Designing a minibinder against an AcrR family regulator

A phenylalanine stands out in this binding site, an aromatic ring on a helix that also presents charged glutamates. It belongs to the target, an AcrR family transcriptional regulator from the Terrabacteria group, which we approach with a 74-residue minibinder. Every structure and binding effect described here is computed, and none has been measured.

Target sequence: MNARKYLKQSAYRKIQKTPIEKLTVKDILEEAEVSKQTFYRYYQDKYALANEIYFELTQQGIIEPSQVNNEADWRRMYKQQFACFREHLPFIKHLYTSRETGCTLDFEIQSTIDFDKAYLKRKGADINDPRILFSLEAKDVGGTYAMRDWILRDMDVDDEEMVERFHLIIPQILVPYYE

Starting binder: DDDDDDDAKRELAREVLRGVRAARKRAKARGSDDEVTREWIKARARRQAEIYARAFGSEDFLERVDEEVDEILA

Structure prediction before any mutation:
């Protein structure tokens, strides 16, 4: 659909330059040459549109859990994710400055938990064990907030060091599954 | 009005289902089309559908997408 394509292109360019909270739907519509009625046919608000863009940028070419079998694969996966964030940094940063809770951050947390559950289940972990589940969720919530902070600081730590930091936060109960 | 909204919801649902079919095809090609992988494909599809449902506030949209995802992954 051409209208959705134009809306996404406009929103992407606008958000690269300006935090999403400071943009209006009107700002997006002007460049996209799309009517207000058409916008609200697809999206309740600008955040829904931006989240679709975020999903497309971060989920295209995603490594599936079955492709991660060891620590080297895990490190490669993080570096690929970091490369994606660096490529689109102005856009992603300006999304993460939003005060709308349940937007991009919640999506990222839940997606990371989904991935890790599949990974751990394949490695033989009992993802219904309350200790494993608690550890997994704490790691992924904390890790996602650490990622957000790094993005908000323009990813000012190199990728290899950040991979080491994410490795260091693997809870002890989970370590055997990441070897 | 309502017809236009239904067309938009159908378009967005098709987007989710296209991703599910593509992911299932990749899993089969890799030899990884197992229950764990299908559960993950469904979870990922649910996250995508939730992005769209936030715009609608529509539990019906999520339920319909889940049903169609289950059919694809059967």

That ring is the target's Phe55, and binder helix 2 lies across it. Helix 1 begins near the target's Arg4, Arg41 and Tyr42, while its far end reaches Glu64. Each variant is built on the template, the best design so far, and compared with it. Replacements always refer to the binder.

1. What happens with S32L in the loop between the helices, together with R47K and R54I in helix 2? Result: Predicted affinity is much lower. Leu32 still touches the target's Ser66 but lacks the hydroxyl that hydrogen-bonded to it. Lys47 stays against the target's Phe107 and Gln110, without arginine's hydrogen bond to Gln110 or salt bridge to Asp114. Position 54 remains peripheral. The lost polar bonds are a plausible cause, though the replacements cannot be separated here.

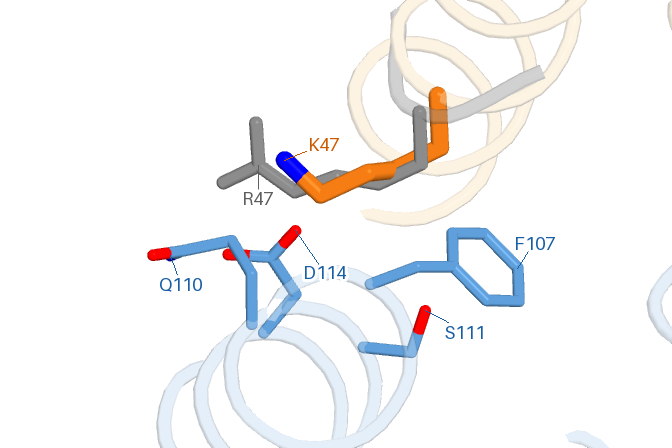
R47K near target Phe107, Gln110 and Asp114, with the old side chain gray, the new one orange and target residues blue. Dashes in these pictures mark polar contacts in a single prediction; a bond that most other predictions lack is treated as absent in the text.

2. How does the starting design respond to E11Y in helix 1, combined with S32V and R47K? Result: The modelled interface deteriorates sharply. No reliable binding arrangement emerges, so we cannot describe new contacts. The original residues all make polar bonds to the target: Glu11 with Arg4 and Tyr42, Ser32 with Ser66, and Arg47 with Gln110 and Asp114. Disturbing them together may be too much.

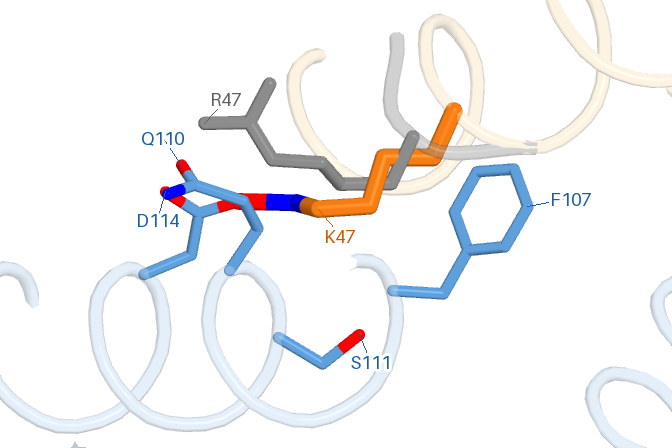
R47K with target Phe107, Gln110, Ser111 and Asp114.

3. What does R44H, in helix 2, do by itself? Result: Predicted affinity is lower. Arg44 only grazes the target's Gln59, whereas histidine hydrogen-bonds to it and rests against Phe55. Binder Glu15 also gains a salt bridge to the target's Arg4. These contacts do not explain the decline, and they show that a busier interface need not be a better one.

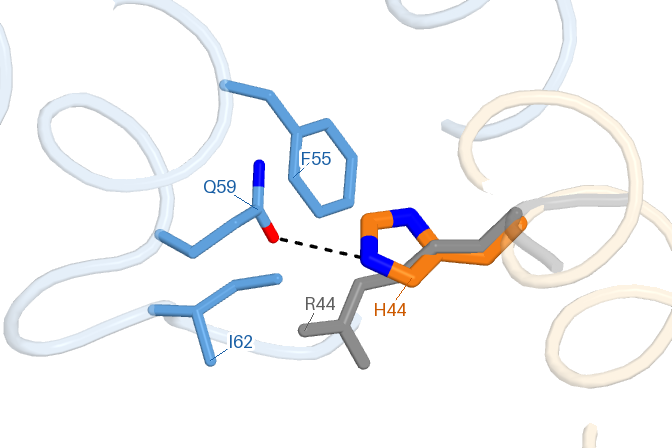
R44H beside target Phe55, Gln59 and Ile62.

4. And if helix 1 takes the neutral amide of E15Q? Result: The modelled interface deteriorates. Glu15 lies near the like charge of the target's Glu56, and glutamine removes that pairing and touches Glu52. But the whole binder shifts. It makes new contacts around the target's Tyr40 and Arg41, while Glu11 loses its hydrogen bond to target Tyr42 and Arg26 its salt bridge to target Glu64. The shift seems to cost more than the local relief is worth.

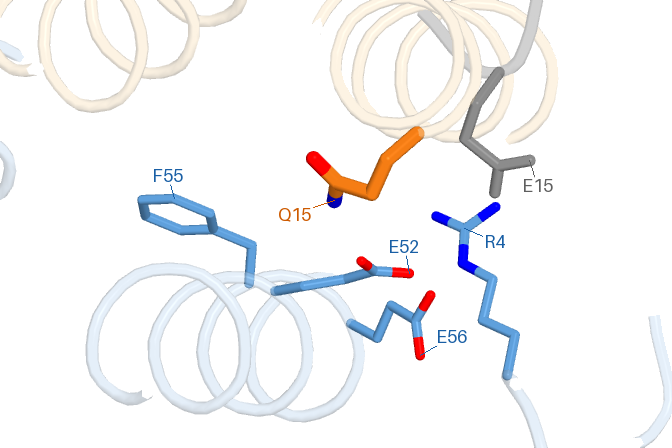
E15Q among target Arg4, Glu52, Phe55 and Glu56.

5. How does a hydrophobic side chain fare in E11L? Result: This variant has lower predicted affinity. The glutamate forms a salt bridge with the target's Arg4 and a hydrogen bond with Tyr42. Leucine can make neither and hardly reaches those residues. Farther away, binder Arg47 loses its hydrogen bond to the target's Gln110. We can infer that the carboxylate helps anchor helix 1.

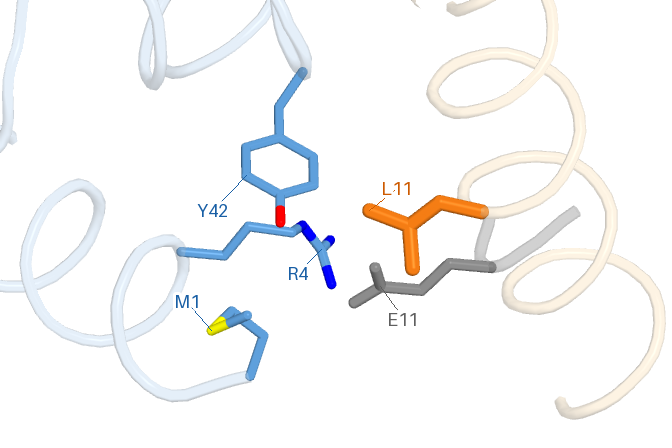
E11L near target Met1, Arg4 and Tyr42.

6. What follows from exchanging one aromatic for another in helix 2, with W40Y? Result: Predicted affinity is essentially unchanged, and the template stays. Tyrosine covers the target's Pro65, Asp114, Phe115 and Ala118 as tryptophan does, giving up only Glu64. The smaller ring appears sufficient for this largely nonpolar patch.

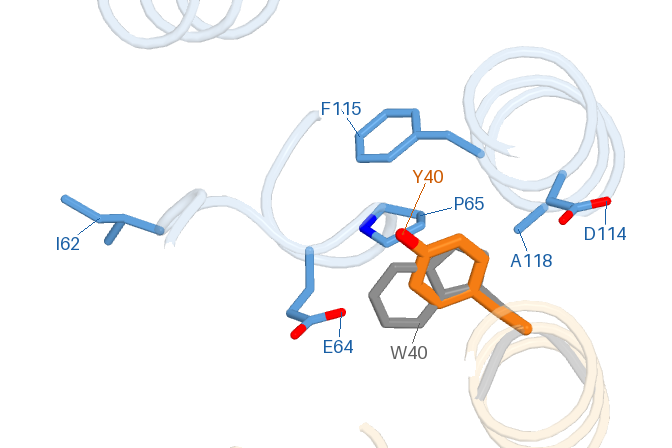
W40Y against target Glu64, Pro65, Asp114, Phe115 and Ala118.

7. What is the effect of R47K alone? Result: The modelled interface deteriorates. Lysine keeps the positive charge and the contact with the target's Phe107, but loses the bonds to Gln110 and Asp114. Binder Ala43 also parts from Asp114. Arginine's longer reach and broad guanidinium group probably let it engage both polar partners at once, so charge alone is not enough.

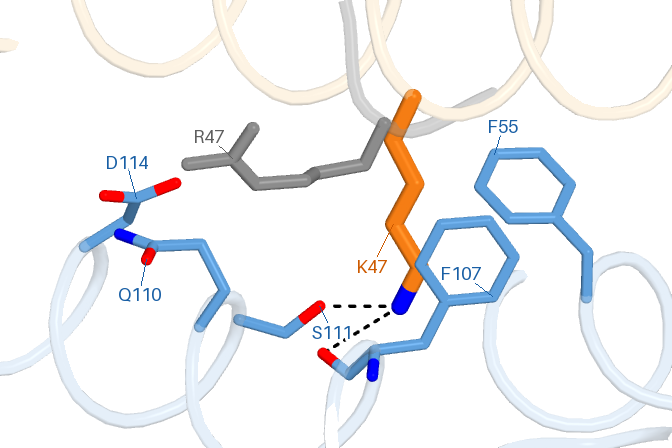
R47K alongside target Phe55, Phe107, Gln110 and Asp114.

8. What comes of reshaping helix 2 with W40Q, Q48W, I51W and A55G? Result: Predicted affinity is far lower. The model cannot place this binder with any certainty. Position 40 loses its aromatic ring, and position 55 loses the methyl group that meets the target's Tyr43 and Gln44. Bulky indoles replace Gln48 and Ile51, which both lie against the target's Phe55. Crowding is possible, but no single replacement can be blamed.

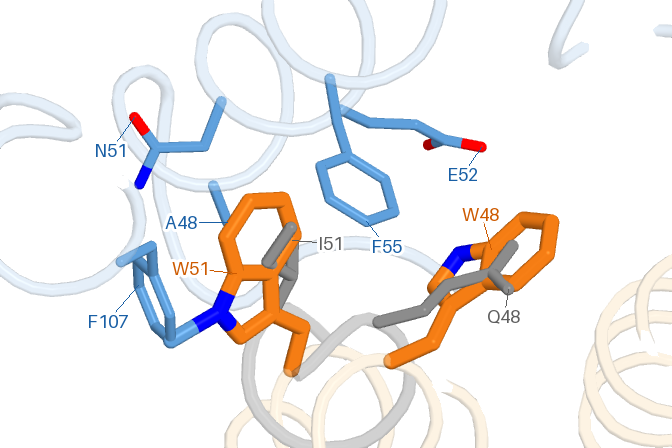
I51W and Q48W near target Asn51, Glu52, Phe55 and Phe107.

9. Where do D4V and E11Q in helix 1, with R44I in helix 2, take the design? Result: The modelled interface deteriorates greatly. Val4 still touches the target's Arg41 and Gln11 still hydrogen-bonds to Tyr42, but the salt bridges from these positions to Arg41 and Arg4 are gone. Ile44 gains contact with the target's Phe55. The likely lesson is that the target's arginines favor acidic partners, although the change at 44 may also contribute.

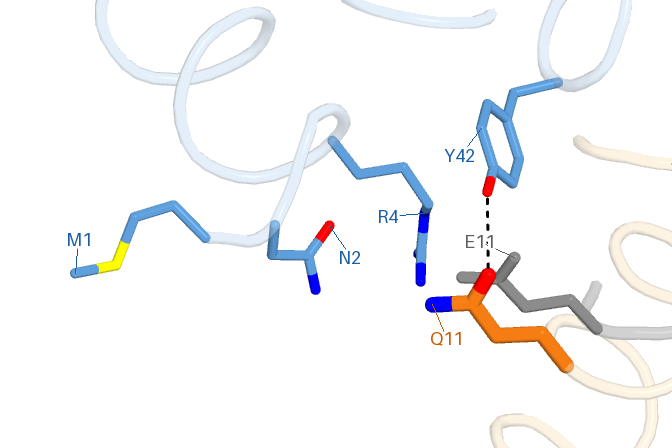
E11Q beside target Arg4 and Tyr42.

10. What if the charge pattern changes through A8K, R26Y and E39Q? Result: Predicted affinity is much lower, and no dependable complex is obtained. In the template, Ala8 nestles against the target's Arg41 and Tyr42, where a lysine could meet both crowding and repulsion. The other replacements remove the charges that pair Arg26 with target Glu64 and Glu39 with target Lys121. Any of these could matter.

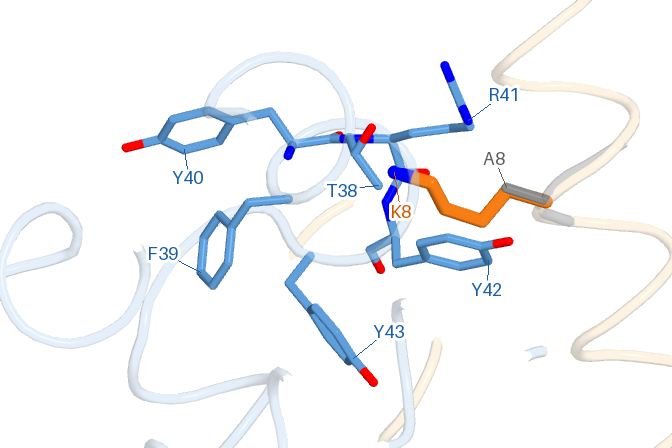
A8K, laid onto the earlier design's pose, near target Tyr40, Arg41, Tyr42 and Tyr43.

11. How do the ring-bearing side chains of D5W, A8W and R47H behave together? Result: The modelled interface deteriorates. Trp5 finds no lasting partner, while Trp8 touches the target's Met1, Arg41 and Tyr42. Nearby, binder Asp4 and Glu11 lose their salt bridges, though Asp6 picks one up with target Arg41. His47 hydrogen-bonds to the target's Asp114 in place of the salt bridge. The added bulk apparently does not repay the disturbed charge pairs.

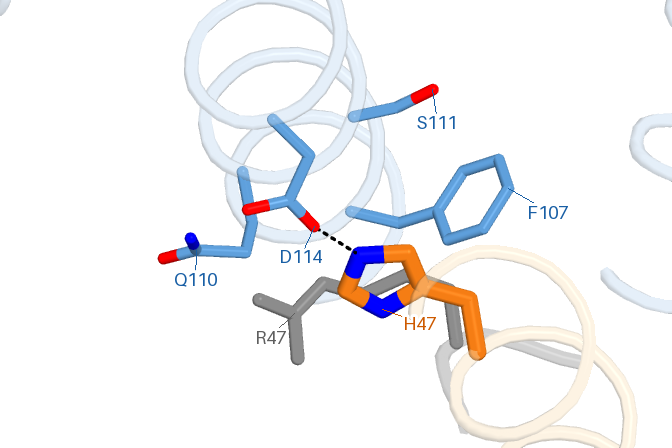
R47H with target Phe107, Gln110, Ser111 and Asp114.

12. What happens when R54G removes a side chain late in helix 2? Result: Predicted affinity is higher, and this variant becomes the template. Arg54 only skims the target's Gln44, Glu100 and Gly102, and glycine retains a faint contact with Gln44. Elsewhere, binder Arg44 settles against the target's Phe55. Shedding a long, little-used side chain may let the helix seat better, but the contacts offer little explanation.

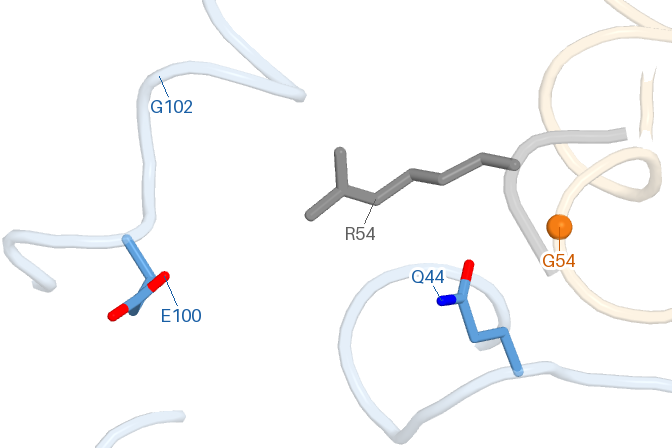
R54G near target Gln44, Glu100 and Gly102.

13. With Gly54 in place, what do A8V, L12S, R14E and G19F do to helix 1? Result: The modelled interface improves, and all four replacements are carried forward. Val8 keeps alanine's contacts with the target's Arg41 and Tyr42. Ser12 trades leucine's packing against Arg4 and Tyr42 for a hydrogen bond to Arg4. Position 14 stays clear of the target, while Phe19 reaches the target's Gln59 from a previously idle position. The new bond and new surface may both help, but the credit belongs to the set.

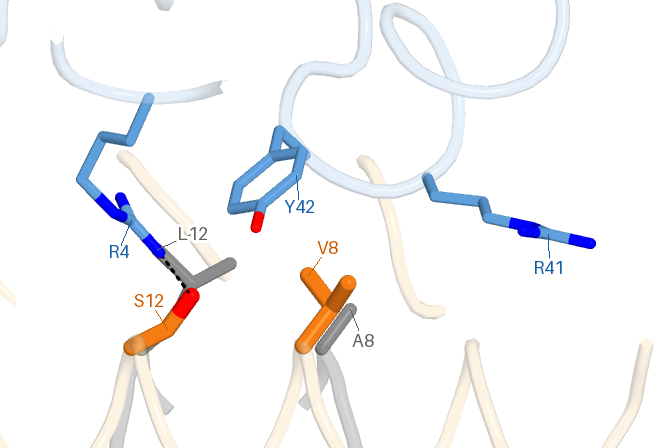
A8V and L12S beside target Arg4, Arg41 and Tyr42.

14. How does this template take R26E, R30K, E39R and I51V? Result: Predicted affinity is lower. Neither Glu26 nor Lys30 keeps the salt bridge to the target's Glu64, and Arg39 puts a like charge beside the target's Lys121, formerly a salt-bridge partner. The shorter Val51 still meets the target's Glu52, Phe55 and Phe107 but loses Ala48 and Asn51. Poorer charge matching is a reasonable explanation, perhaps along with looser packing.

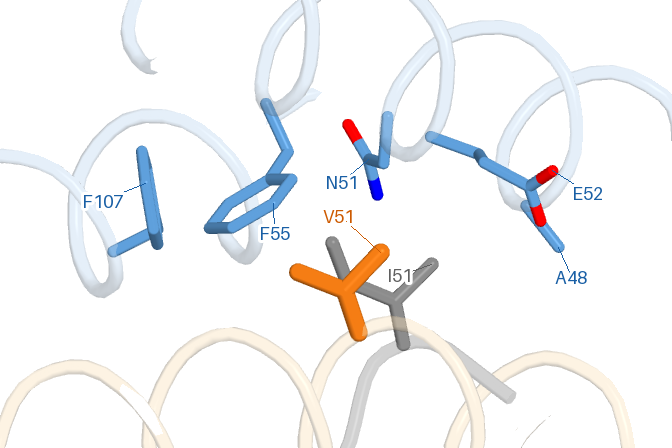
I51V among target Ala48, Asn51, Glu52, Phe55 and Phe107.

15. What about D1G and D4E at the amino terminus, with Q48L in helix 2? Result: Predicted affinity is higher, giving a new template with all three replacements. Asp1 scarcely meets the target's Arg41, whereas Gly1 hydrogen-bonds to it through the backbone, and Glu4 preserves the salt bridge there. Leu48 offers the target's Phe55 a nonpolar partner in place of glutamine, and binder Phe19 now joins it, although Ser32 loses its bond to target Ser66. A more hydrophobic setting may suit that ring, but no replacement is tested alone.

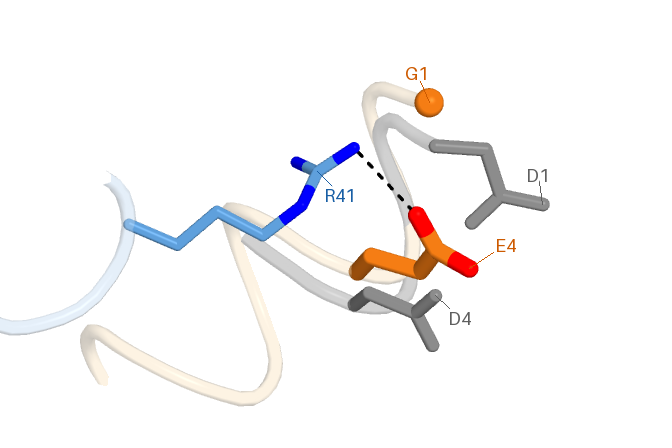
D4E and D1G next to target Arg41.

16. What does shortening an acidic side chain with E15D do? Result: The modelled interface is about as good as before, so the template keeps Glu15. Aspartate forms a salt bridge with the target's Arg4, which glutamate simply leans against. It also clears Glu56 while remaining near Glu52. These apparently helpful changes bring no evident net gain.

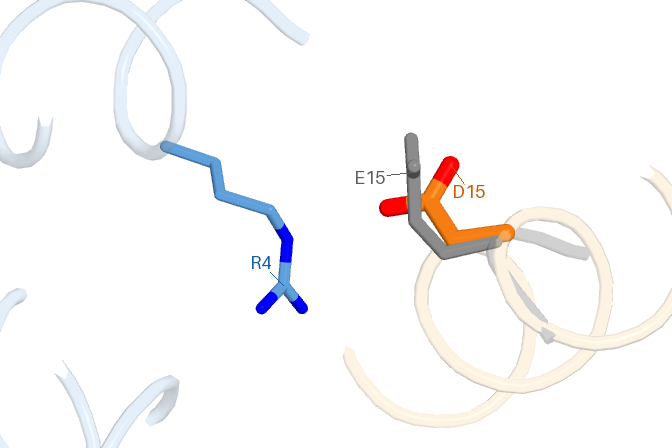
E15D next to target Arg4.

The best design overall is variant 15, with far higher predicted affinity than the start and a confidently modelled interface. It carries D1G, D4E, A8V, L12S, R14E, G19F, Q48L and R54G.

Final binder: GDDEDDDVKRESAEEVLRFVRAARKRAKARGSDDEVTREWIKARARRLAEIYAGAFGSEDFLERVDEEVDEILA

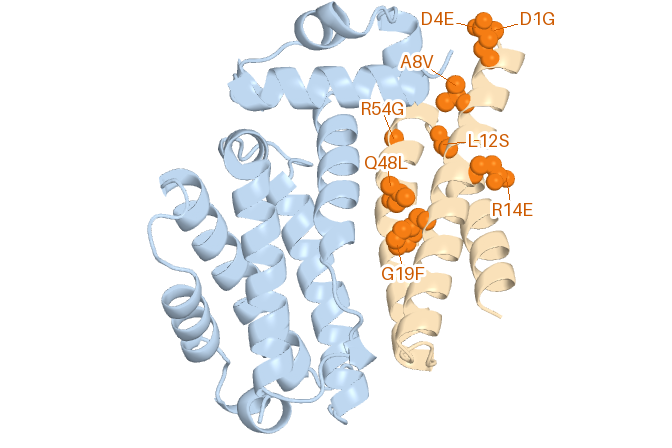
The final complex, with the target pale blue, the binder pale orange and side chains that differ from the start shown as orange spheres.

What does this target want from a binder? Single replacements give the clearest evidence. The predictions favor glutamate at binder position 11, facing the target's Arg4 and Tyr42, and arginine at 47, bridging Gln110 and Asp114. Position 40 accepts tryptophan or tyrosine over the target's Pro65, Phe115 and Ala118. Position 15 does better with either acid than with glutamine, 44 with arginine than with histidine, and 54 with glycine than with arginine.

With less certainty, since these residues changed in groups, the predictions favor nonpolar side chains around the target's Phe55 and its neighbors, supplied by Phe19, Leu48 and Ile51. They also favor a compact residue at 8, serine at 12 and matched charges: an acid at 4 for the target's Arg41, arginines at 26 and 30 for Glu64, and glutamate at 39 for Lys121. They argue against neutralizing or reversing those charges, treating lysine as equivalent to arginine, and adding bulk where the binder already sits close to the target.